Designing a minibinder against a DUF3143 domain-containing protein

The target is a DUF3143 domain-containing protein from Cyanobacteriota, and the binder is a small helical protein.

Target sequence: MNFPSADTPLYNHPLPLIEEWLDNLGCKQDPEELHCWSIETPQWQAKIALDVEEITVSYLNAGDNNGDLTRSFPYSLSREDIEAAVFSGP

Starting binder: SLKESLEELEKEIENINEDQFPEIMRKLYKFYREIYKEAEKGGAEVEELKKILKEVIREVKEKMKEFSEDFDKAIPRVLLIENFLKQ

Co-folded model of the target and the binder:
């Protein structure tokens, strides 16, 4: 797949490339809510939503009292910045 | 057909209110996926479908500006679909 450079803002990517990027990182797309993705690593698991105005990540059981920890990222961040921020874990 | 469904969505957008916006965005994503599938199969209607979806997206953006004083910023997920359509 022909990706823009990693320092390109995410909003300058065609949606199929963002979907391929998430798939390559080990995420699985929700078949019913197509903007929703999930990933499970040995150390943590998360739900990633490509929301209309921002990307929302919820790390399961990573918050207080084993609640979820949620973070949001603007699409104006580069692909490499979002990748580092999200996939480093909670 | 997919073309007829897109044209119906276009008419629906003219009369929506803010409460219906999440449903419209879900429909846009599904239409993008269907057109992407048709493009992968080399379907004969892909370019016409892309043209219609591009016009629907333009109308969604105009309608979003009507919903809120603070709705001047780009709607990034819509832009991702636009970038697919420019290919």
């Amino acid at each position: 797949m022909n990706f823009p450079s990693a320092d390109t803002p995410l909003y300058n990517h065609p949606l199929p490339l963002i979907e391929e990027w998430l798939d390559n990182l080990g995420c699985k797309q929700d078949p019913e809510e197509l903007h929703c993705w999930s990933i499970e690593t040995p150390q943590w698991q998360a739900k990633i939503a490509l929301d209309v105005e921002e990307i929302t990540v919820s790390y399961l059981n990573a918050g207080d009292n084993n609640g979820d920890l949620t973070r949001s990222f603007p699409y104006s961040l580069s692909r490499e910045d979002i990748e580092a921020a999200v996939f480093s874990g909670p | 057909s997919l073309k007829e469904s897109l044209e119906e969505l276009e008419k629906e957008i003219e009369n929506i209110n803010e409460d219906q916006f999440p449903e419209i965005m879900r429909k846009l994503y599904k239409f993008y996926r269907e057109i992407y599938k048709e493009a992968e199969k080399g379907g004969a209607e892909v370019e016409e479908l892309k043209k219609i979806l591009k016009e629907v997206i333009r109308e969604v953006k105009e309608k979003m500006k009507e919903f809120s004083e603070d709705f001047d910023k780009a709607i990034p997920r819509v832009l991702l679909i636009e970038n697919f359509l420019k290919q």

Every structure here, and every effect on binding, is computed and has not been measured in a laboratory.

The first round makes three mutations in the starting design, which serves as the reference: Phe71His, Pro76Tyr and Leu80Ile. The modelled interface deteriorates badly, and the reference stays as it is. Leu80, on the binder's helix 4, lies among the target's Tyr11, Leu15, Ile18 and Tyr75, and its backbone hydrogen-bonds to that of target Leu15. Pro76, in the loop before that helix, touches target Glu53 and Tyr75, while Phe71 only grazes Glu53. With the mutations, the binder has no reliable predicted placement. Isoleucine is as greasy as leucine, so lost hydrophobicity is an unlikely cause; the contacts do not say which change matters.

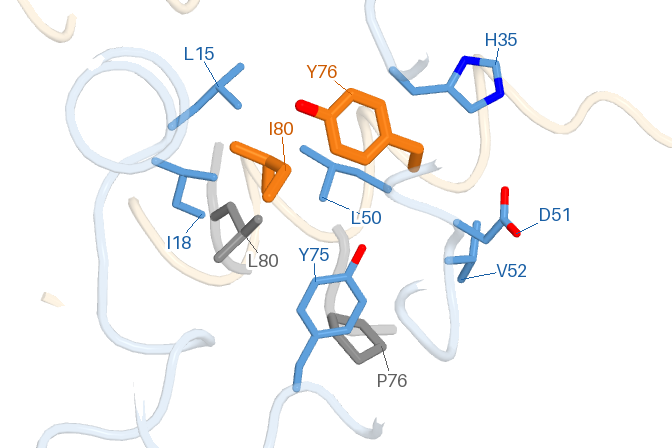
Leu80Ile and Pro76Tyr in close-up, with the old side chains gray, the new ones orange and the target's residues, including Leu15, Ile18, Val52 and Tyr75, blue. These views use one predicted model apiece and draw its polar contacts as dashes; the description keeps to bonds found in a majority of the models.

Next come Ile75Val, Pro76Ala and Leu80Met, again in the starting design. The calculation sees next to no difference, and the reference is kept. Met80 holds every contact that Leu80 had, including the backbone hydrogen bond to target Leu15. Ala76 still touches target Tyr75 but lets go of Glu53, and Val75 loses the steady contact that Ile75 made with target Val52. Nearby, the binder's unchanged Arg77 gives up its contacts with target Asp51 and Val52. Methionine is flexible and about as greasy as leucine, which probably lets it fill the same space.

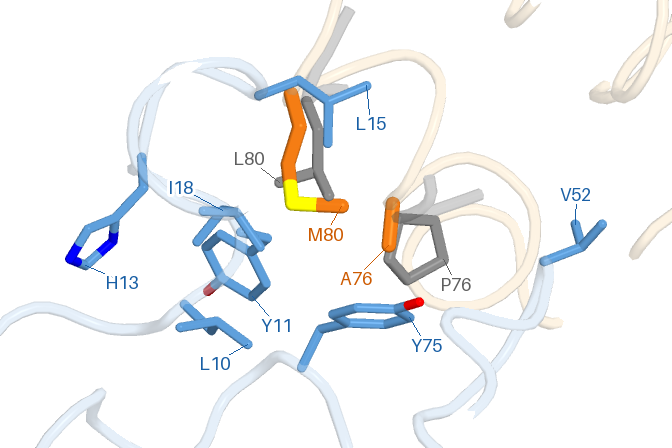
Leu80Met and Pro76Ala in close-up, beside the target's Tyr11, Leu15, Ile18 and Tyr75.

The third round pairs Tyr36Arg with Leu80Phe. This combination is strongly disfavored by the calculation, so neither mutation is carried forward. Tyr36 sits on the binder's helix 2 and covers target Pro16; Leu80 occupies the greasy patch around target Leu15 and Ile18. The model cannot place the new version with confidence. Phenylalanine is bulkier than leucine and may not fit that patch, while arginine swaps an aromatic ring for a charge beside a proline. Either could be responsible.

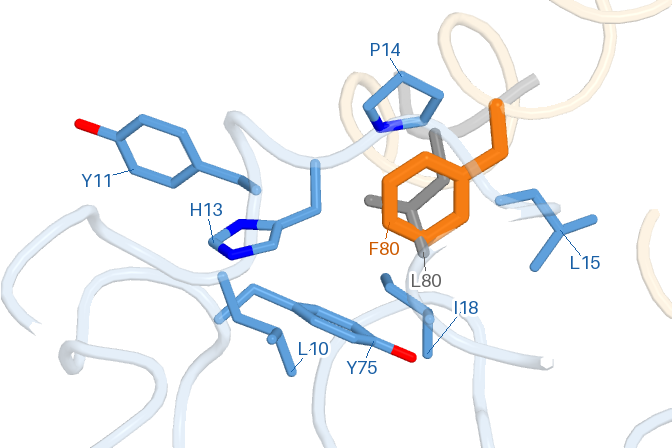
Leu80Phe in close-up, with the target's Tyr11, Leu15, Ile18 and Tyr75 among the residues drawn.

Pro22Lys, Ile75Val and Arg77Gln make up the following round. The modelled interface deteriorates, though not drastically, and the reference is unchanged. Position 22, on helix 2, has no steady contact before or after. Val75 is left with only a slight touch on target Val52. At the start of helix 4, Arg77 reaches target His35, Leu50, Asp51 and Val52. Gln77 keeps the side-chain hydrogen bond to the backbone of Leu50 and the backbone pairing with Val52, but loses its hold on His35 and Asp51. Glutamine is shorter than arginine and still polar, so it probably covers less of the target.

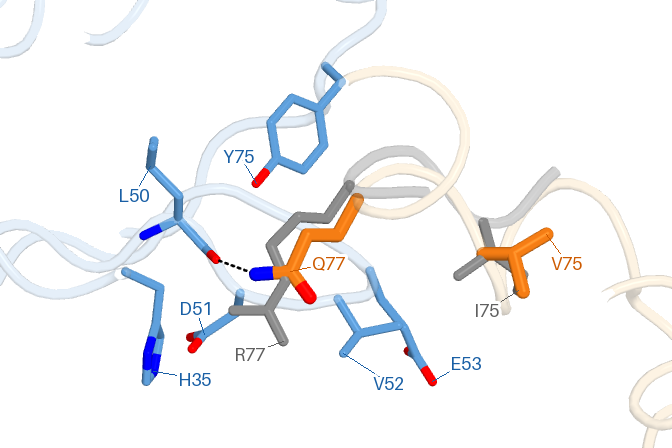
Arg77Gln and Ile75Val in close-up, facing the target's His35, Leu50, Asp51 and Val52.

The round after that brings in Lys30Arg, Phe71Tyr and Asn83Pro. The predicted outcome is much worse, and all three are dropped. Lys30 on helix 2 and Phe71 in the loop have only marginal contact with the target. Asn83, on helix 4, does more: its side chain hydrogen-bonds to the backbone of target Tyr11, and it sits against Pro14. Proline has no amide side chain to replace that bond, and it fits poorly inside a helix. That makes Asn83Pro the likeliest culprit, though the round does not isolate it.

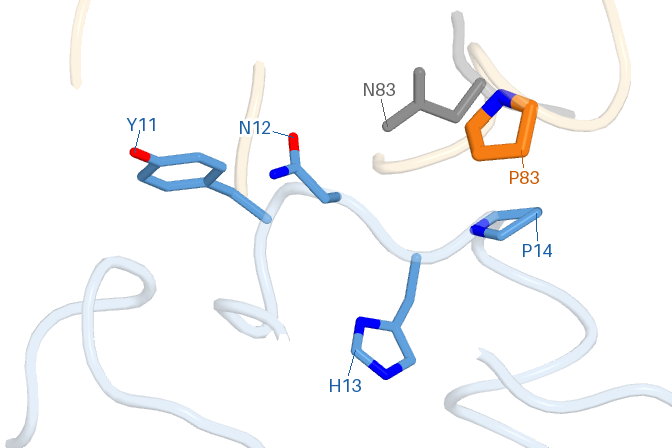
Asn83Pro in close-up, laid onto the earlier design's pose, with the target's Tyr11, Asn12, His13 and Pro14.

Lys73Phe and Ile75Leu are tried together, both in the loop leading into helix 4. The calculation disfavors the pair heavily, and the reference stands. Lys73 has no steady contact with the target, and Ile75 touches only target Val52. Exchanging isoleucine for leucine keeps both size and greasiness, and the other mutation is at a position with no recorded role. The contacts therefore do not explain why confidence in the whole placement disappears.

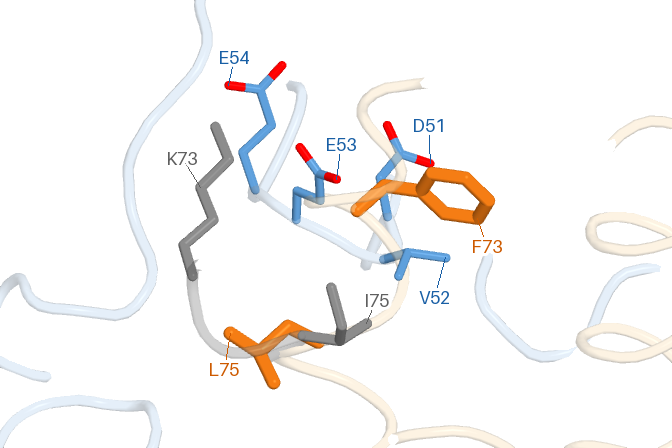
Lys73Phe and Ile75Leu in close-up, laid onto the earlier design's pose, near the target's Asp51, Val52 and Glu53.

Now helix 2 takes two mutations, Tyr29Val and Arg33Met. The modelled interface deteriorates severely, and the reference remains. Tyr29 lies against the target's Leu15, Leu34 and His35, and its side chain hydrogen-bonds to Glu19 and to the backbone of Leu34. Arg33 forms a salt bridge with the same Glu19. Valine cannot make tyrosine's hydrogen bonds, and methionine has no charge to offer an acid. The likely reason is that Glu19 loses partners on both sides at once, but the two effects cannot be separated.

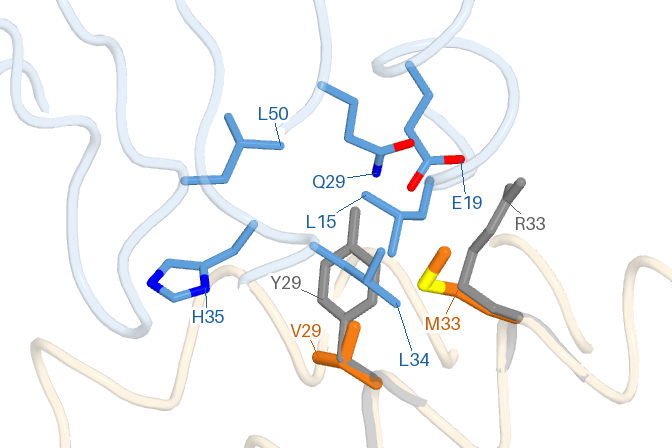
Tyr29Val and Arg33Met in close-up, laid onto the earlier design's pose, with the target's Glu19, Leu34 and His35 among the residues drawn.

Tyr32Phe, Pro76Phe and Leu80Pro form the next set. The result is far worse by calculation, and none is kept. Tyr32, on helix 2, touches target Leu15 and Pro16 and hydrogen-bonds to Glu19; phenylalanine keeps the ring but not the hydroxyl. Pro76 and Leu80 flank the start of helix 4, close to target Tyr75. The new version has no dependable pose. A proline at position 80 would probably disturb the helix, which could be enough by itself, but the other two mutations may contribute.

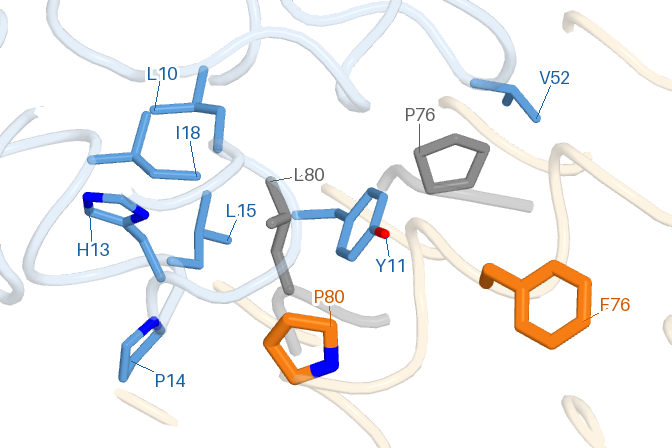
Leu80Pro and Pro76Phe in close-up, beside the target's Tyr11, Leu15, Ile18 and Val52.

Arg33Glu and Arg77Tyr replace two arginines in one round. The calculation strongly disfavors the change, and the reference is retained. Arg33 pairs with target Glu19, and Arg77 spans target His35, Leu50, Asp51 and Val52. A glutamate at position 33 places a negative charge where the target already has one, so repulsion is the probable reason. What tyrosine does at position 77 cannot be read from this pair.

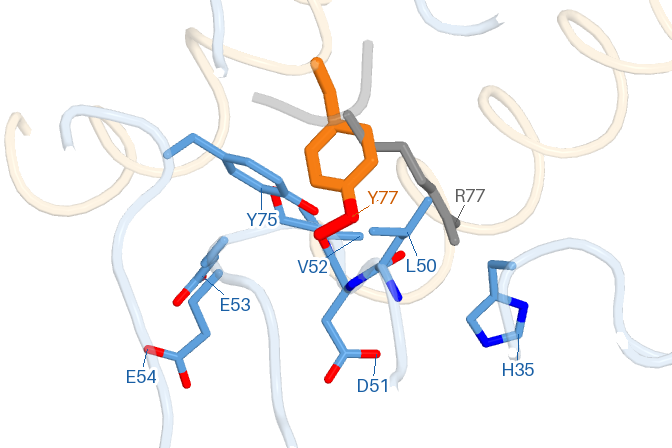
Arg77Tyr in close-up, with the target's His35, Leu50, Asp51 and Val52.

Three mutations follow at one end of the interface: Tyr36Thr, Phe84Leu and Gln87Ala. The modelled interface again deteriorates badly, and the reference holds. Tyr36 on helix 2 and Phe84 on helix 4 both lie against target Pro16, and Gln87, near the chain's end, touches target Pro14. Aromatic rings generally sit well against proline, and here both are lost together. That is a reasonable explanation, although Gln87Ala cannot be excluded.

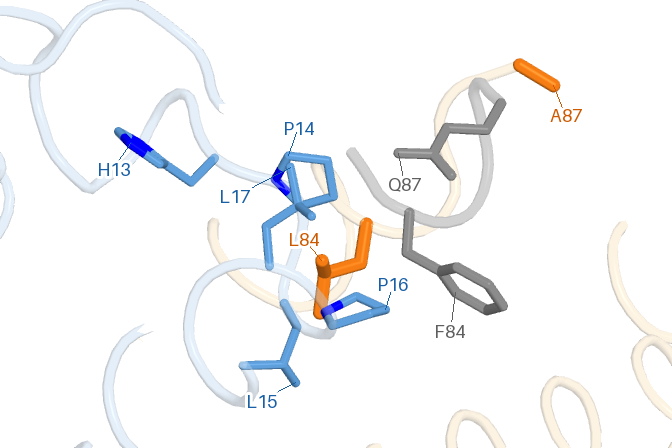
Phe84Leu and Gln87Ala in close-up, laid onto the earlier design's pose, near the target's Pro14, Leu15 and Pro16.

The same aromatic pair changes again, this time as Tyr36Ile and Phe84Ile, with Gln87 untouched. The prediction is once more far poorer, and both mutations are discarded. Isoleucine is greasy and fairly large, yet the confident placement over target Pro16 still vanishes. This suggests that the rings matter there, beyond simple greasiness. Which of the two counts for more remains open.

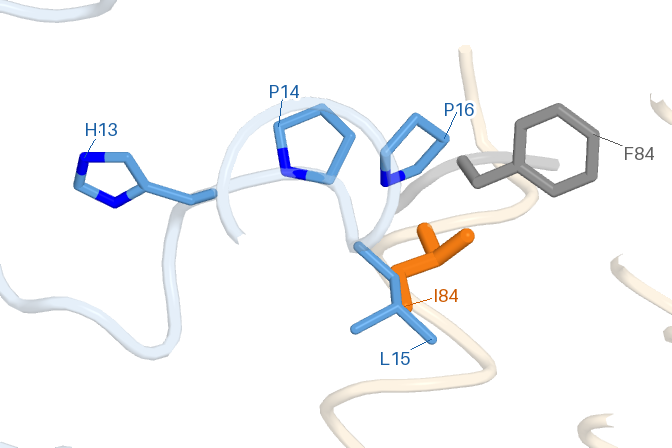
Phe84Ile in close-up, laid onto the earlier design's pose, with the target's His13, Pro14, Leu15 and Pro16.

Lys65Arg, Pro76Ala and Arg77Leu come next. The modelled interface is practically unchanged, so the reference stays. Position 65, on helix 3, is away from the target throughout. Ala76 keeps target Tyr75 but not Glu53. Leu77 retains only the backbone hydrogen bond and side-chain contact with target Val52. Meanwhile, the binder's Asn83 gains a hydrogen bond to the backbone of target His13, and Tyr29 loses its bond to the backbone of Leu34. Gains and losses seem roughly to cancel.

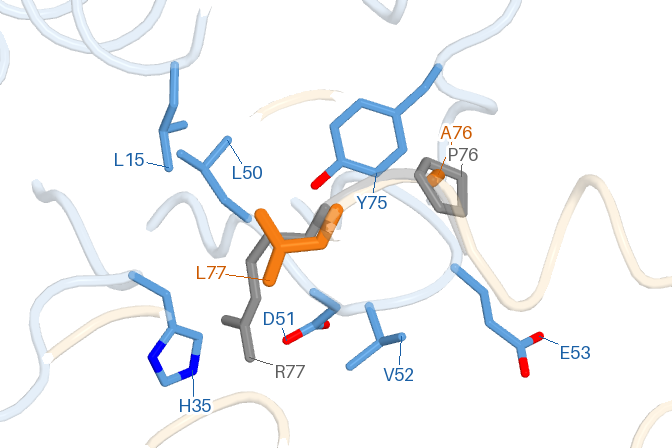
Arg77Leu and Pro76Ala in close-up, facing the target's Leu50, Val52, Glu53 and Tyr75.

Phe21Met and Asn83Ala, on helices 2 and 4, are tested as a pair. The calculation marks them down heavily, and the reference is not replaced. Phe21 has no steady contact with the target. Asn83 reaches the backbone of target Tyr11 through its side chain, and alanine has nothing with which to form that hydrogen bond. The lost amide is thus the likelier reason, though Phe21Met could harm the binder in ways that contacts do not reveal.

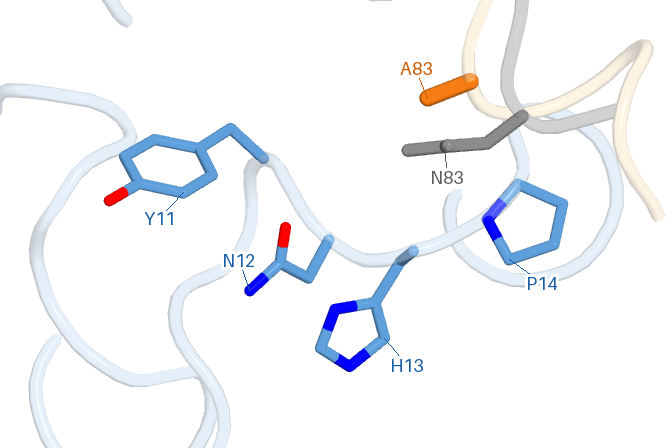
Asn83Ala in close-up, laid onto the earlier design's pose, near the target's Tyr11, Asn12, His13 and Pro14.

Another round combines Arg33Phe with Phe71Ile. It is strongly disfavored by the calculation, and nothing is carried forward. Phe71 merely brushes target Glu53, whereas Arg33 holds target Glu19 in a salt bridge and lies against Leu34. Phenylalanine offers bulk but no positive charge, so Glu19 is probably left without its partner.

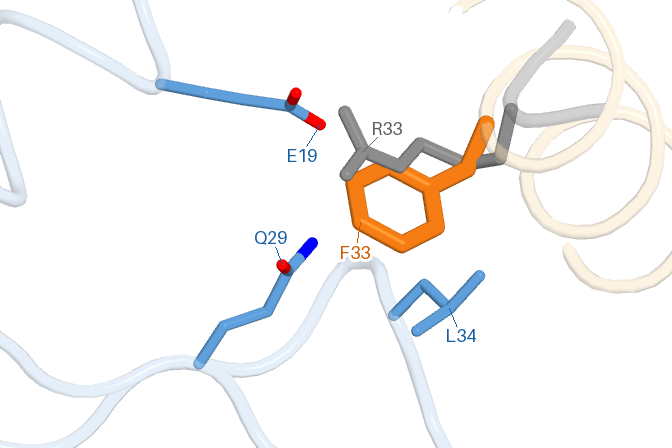
Arg33Phe in close-up, with the target's Glu19, Gln29 and Leu34.

Tyr36Val, Pro76Glu and Arg77Leu are then introduced together. The modelled interface deteriorates clearly, if less than in the most damaging rounds, and the reference stays. The model is unsure where this version sits. Tyr36 gives up its ring over target Pro16, and Glu76 brings a negative charge close to target Glu53, where like charges would repel. Both are plausible reasons, and the round cannot rank them.

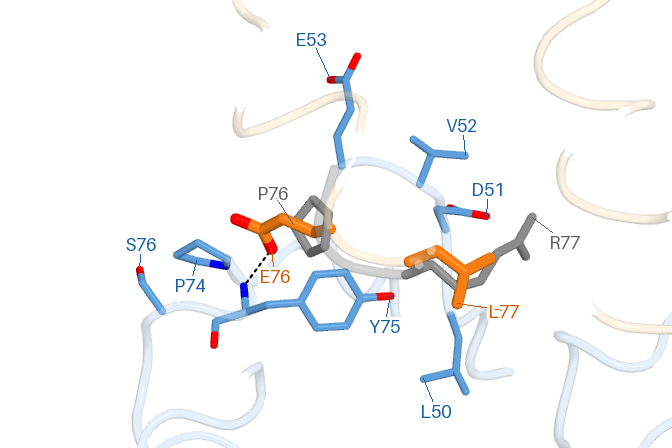
Arg77Leu and Pro76Glu in close-up, with the target's Leu50, Val52, Glu53 and Tyr75 among the residues drawn.

Ile75Ala and Arg77Leu make the next pair, side by side at the entrance to helix 4. The modelled interface improves greatly, and this version becomes the new reference with both mutations in place. Leu77 lies against target Leu50, Asp51 and Val52 and keeps the backbone hydrogen bond to Val52, while Ala75 just skims Val52. Tyr29 now also meets target Leu50. Yet several hydrogen bonds disappear, including the backbone bond from Leu80 to target Leu15 and the one from Asn83 to Tyr11. Leucine is a greasy match for Leu50 and Val52, which may help, but the contacts alone do not account for so large a gain. Credit belongs to the pair.

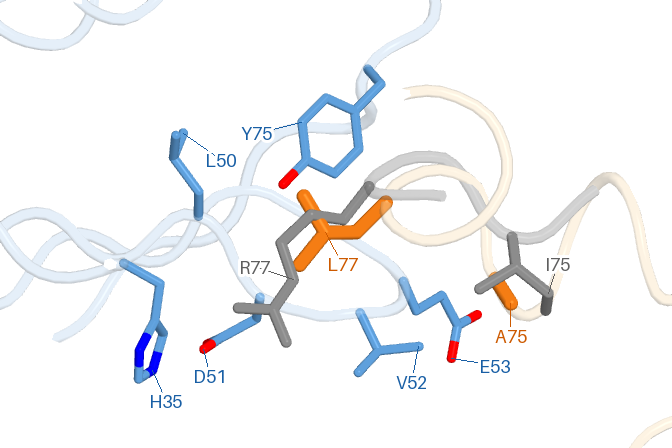
Arg77Leu and Ile75Ala in close-up, facing the target's His35, Leu50, Asp51 and Val52.

On the new reference, the round is Phe31Leu, Ala75Ile and Leu77Gln. The calculation rates the result worse, and the reference keeps Ala75 and Leu77. Position 31, on helix 2, has no steady contact either way. Ile75 finds no lasting contact, and Gln77 trades contact with target Asp51 for a side-chain hydrogen bond to the backbone of Leu50. Leu80 and Asn83 regain hydrogen bonds to the target, but these do not rescue the prediction. Polar glutamine probably suits greasy Leu50 and Val52 less well than leucine does, although position 75 changes too.

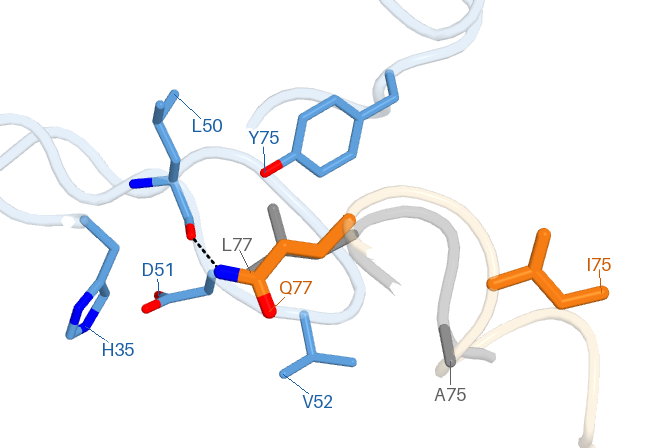
Leu77Gln and Ala75Ile in close-up, beside the target's Leu50, Asp51, Val52 and Tyr75.

Lys30Gln, Ala75Leu and Pro76Asp follow. The modelled interface deteriorates sharply, and the reference is unchanged. Gln30 almost loses the contact that Lys30 makes with target Leu34, and Leu75 finds nothing steady. Asp76 keeps target Tyr75 but abandons Glu53, as might be expected when one acid faces another. The unchanged Leu77 also separates from target Leu50. These are modest shifts, and they do not fully explain so large a drop.

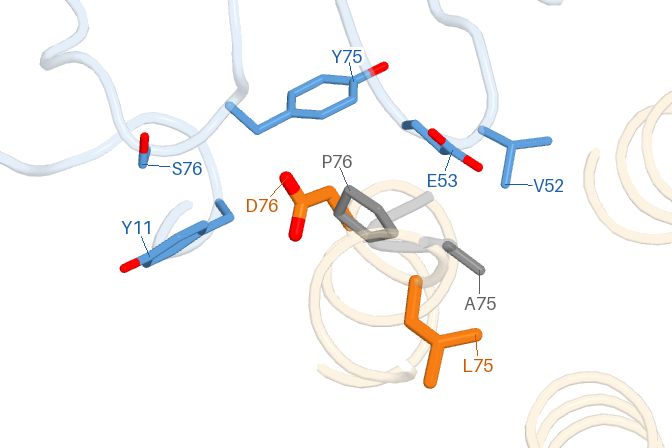
Pro76Asp and Ala75Leu in close-up, near the target's Val52, Glu53, Tyr75 and Ser76.

Phe71Pro, Pro76Asn and Leu80Met are now added to the reference. The modelled interface plainly improves, and all three are carried forward. Position 71 has no steady contact before or after. Asn76 keeps target Glu53 while releasing Tyr75; it is polar but uncharged, so it should avoid repelling that acid. Met80 keeps the contacts of Leu80 and restores the backbone hydrogen bond to target Leu15. Around them, the binder's Arg33 gains a hydrogen bond to target Gln29 and Ala75 touches Tyr11, while Tyr29 and Leu77 both leave Leu50. No single mutation can be given the credit.

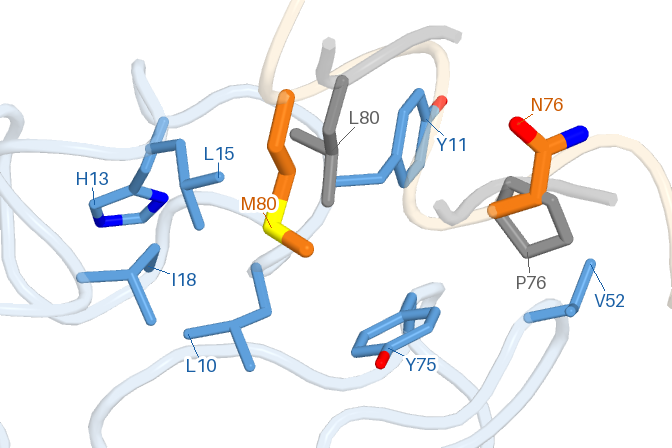
Leu80Met and Pro76Asn in close-up, with the target's Tyr11, Leu15, Ile18 and Val52 among the residues drawn.

That last version is the best of the series, and the calculation favors it by a wide margin over the starting design. It carries Phe71Pro, Ile75Ala, Pro76Asn, Arg77Leu and Leu80Met.

Final binder: SLKESLEELEKEIENINEDQFPEIMRKLYKFYREIYKEAEKGGAEVEELKKILKEVIREVKEKMKEFSEDPDKAANLVLMIENFLKQ

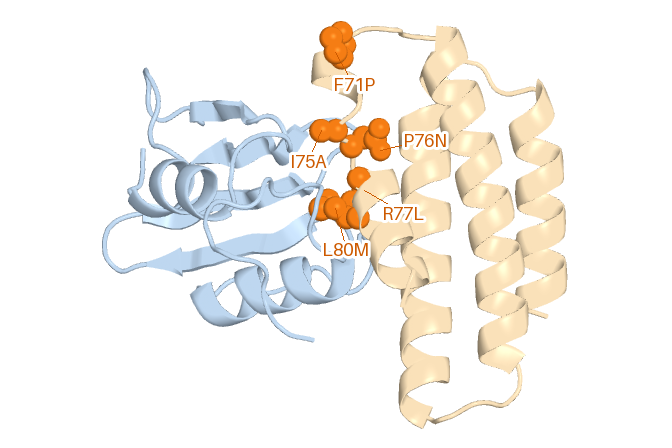
The whole final complex, with the target in pale blue, the binder in pale orange and the side chains that differ from the start as orange spheres.

What, then, does this target want from a binder? The predictions favor a positive charge opposite target Glu19: Arg33 fills that role, and every round that replaces it falls far behind, always with a second mutation present. Tyr29 and Tyr32 support it with hydrogen bonds to the same acid, though each is tested only once and in company.

Over target Pro16, they favor the aromatic rings of Tyr36 and Phe84. No replacement tried at either position does well, but none is tried alone. Beside target Tyr11, an asparagine at position 83 looks worth keeping, since both proline and alanine coincide with large losses.

For the greasy patch around target Leu15 and Ile18, position 80 wants a flexible, greasy side chain: leucine or methionine. Isoleucine, phenylalanine and proline all appear in rounds that fail heavily.

At the entrance to helix 4, the favored combination is small Ala75 beside greasy Leu77, near target Val52. Leucine at 77 gives no gain without Ala75 in the rounds tried, and glutamine at 77 accompanies a worse result both times. At position 76, near target Glu53, alanine is tolerated and asparagine belongs to the best design. Acids and large aromatic rings there are best avoided, with the caution that they too are judged only in combination.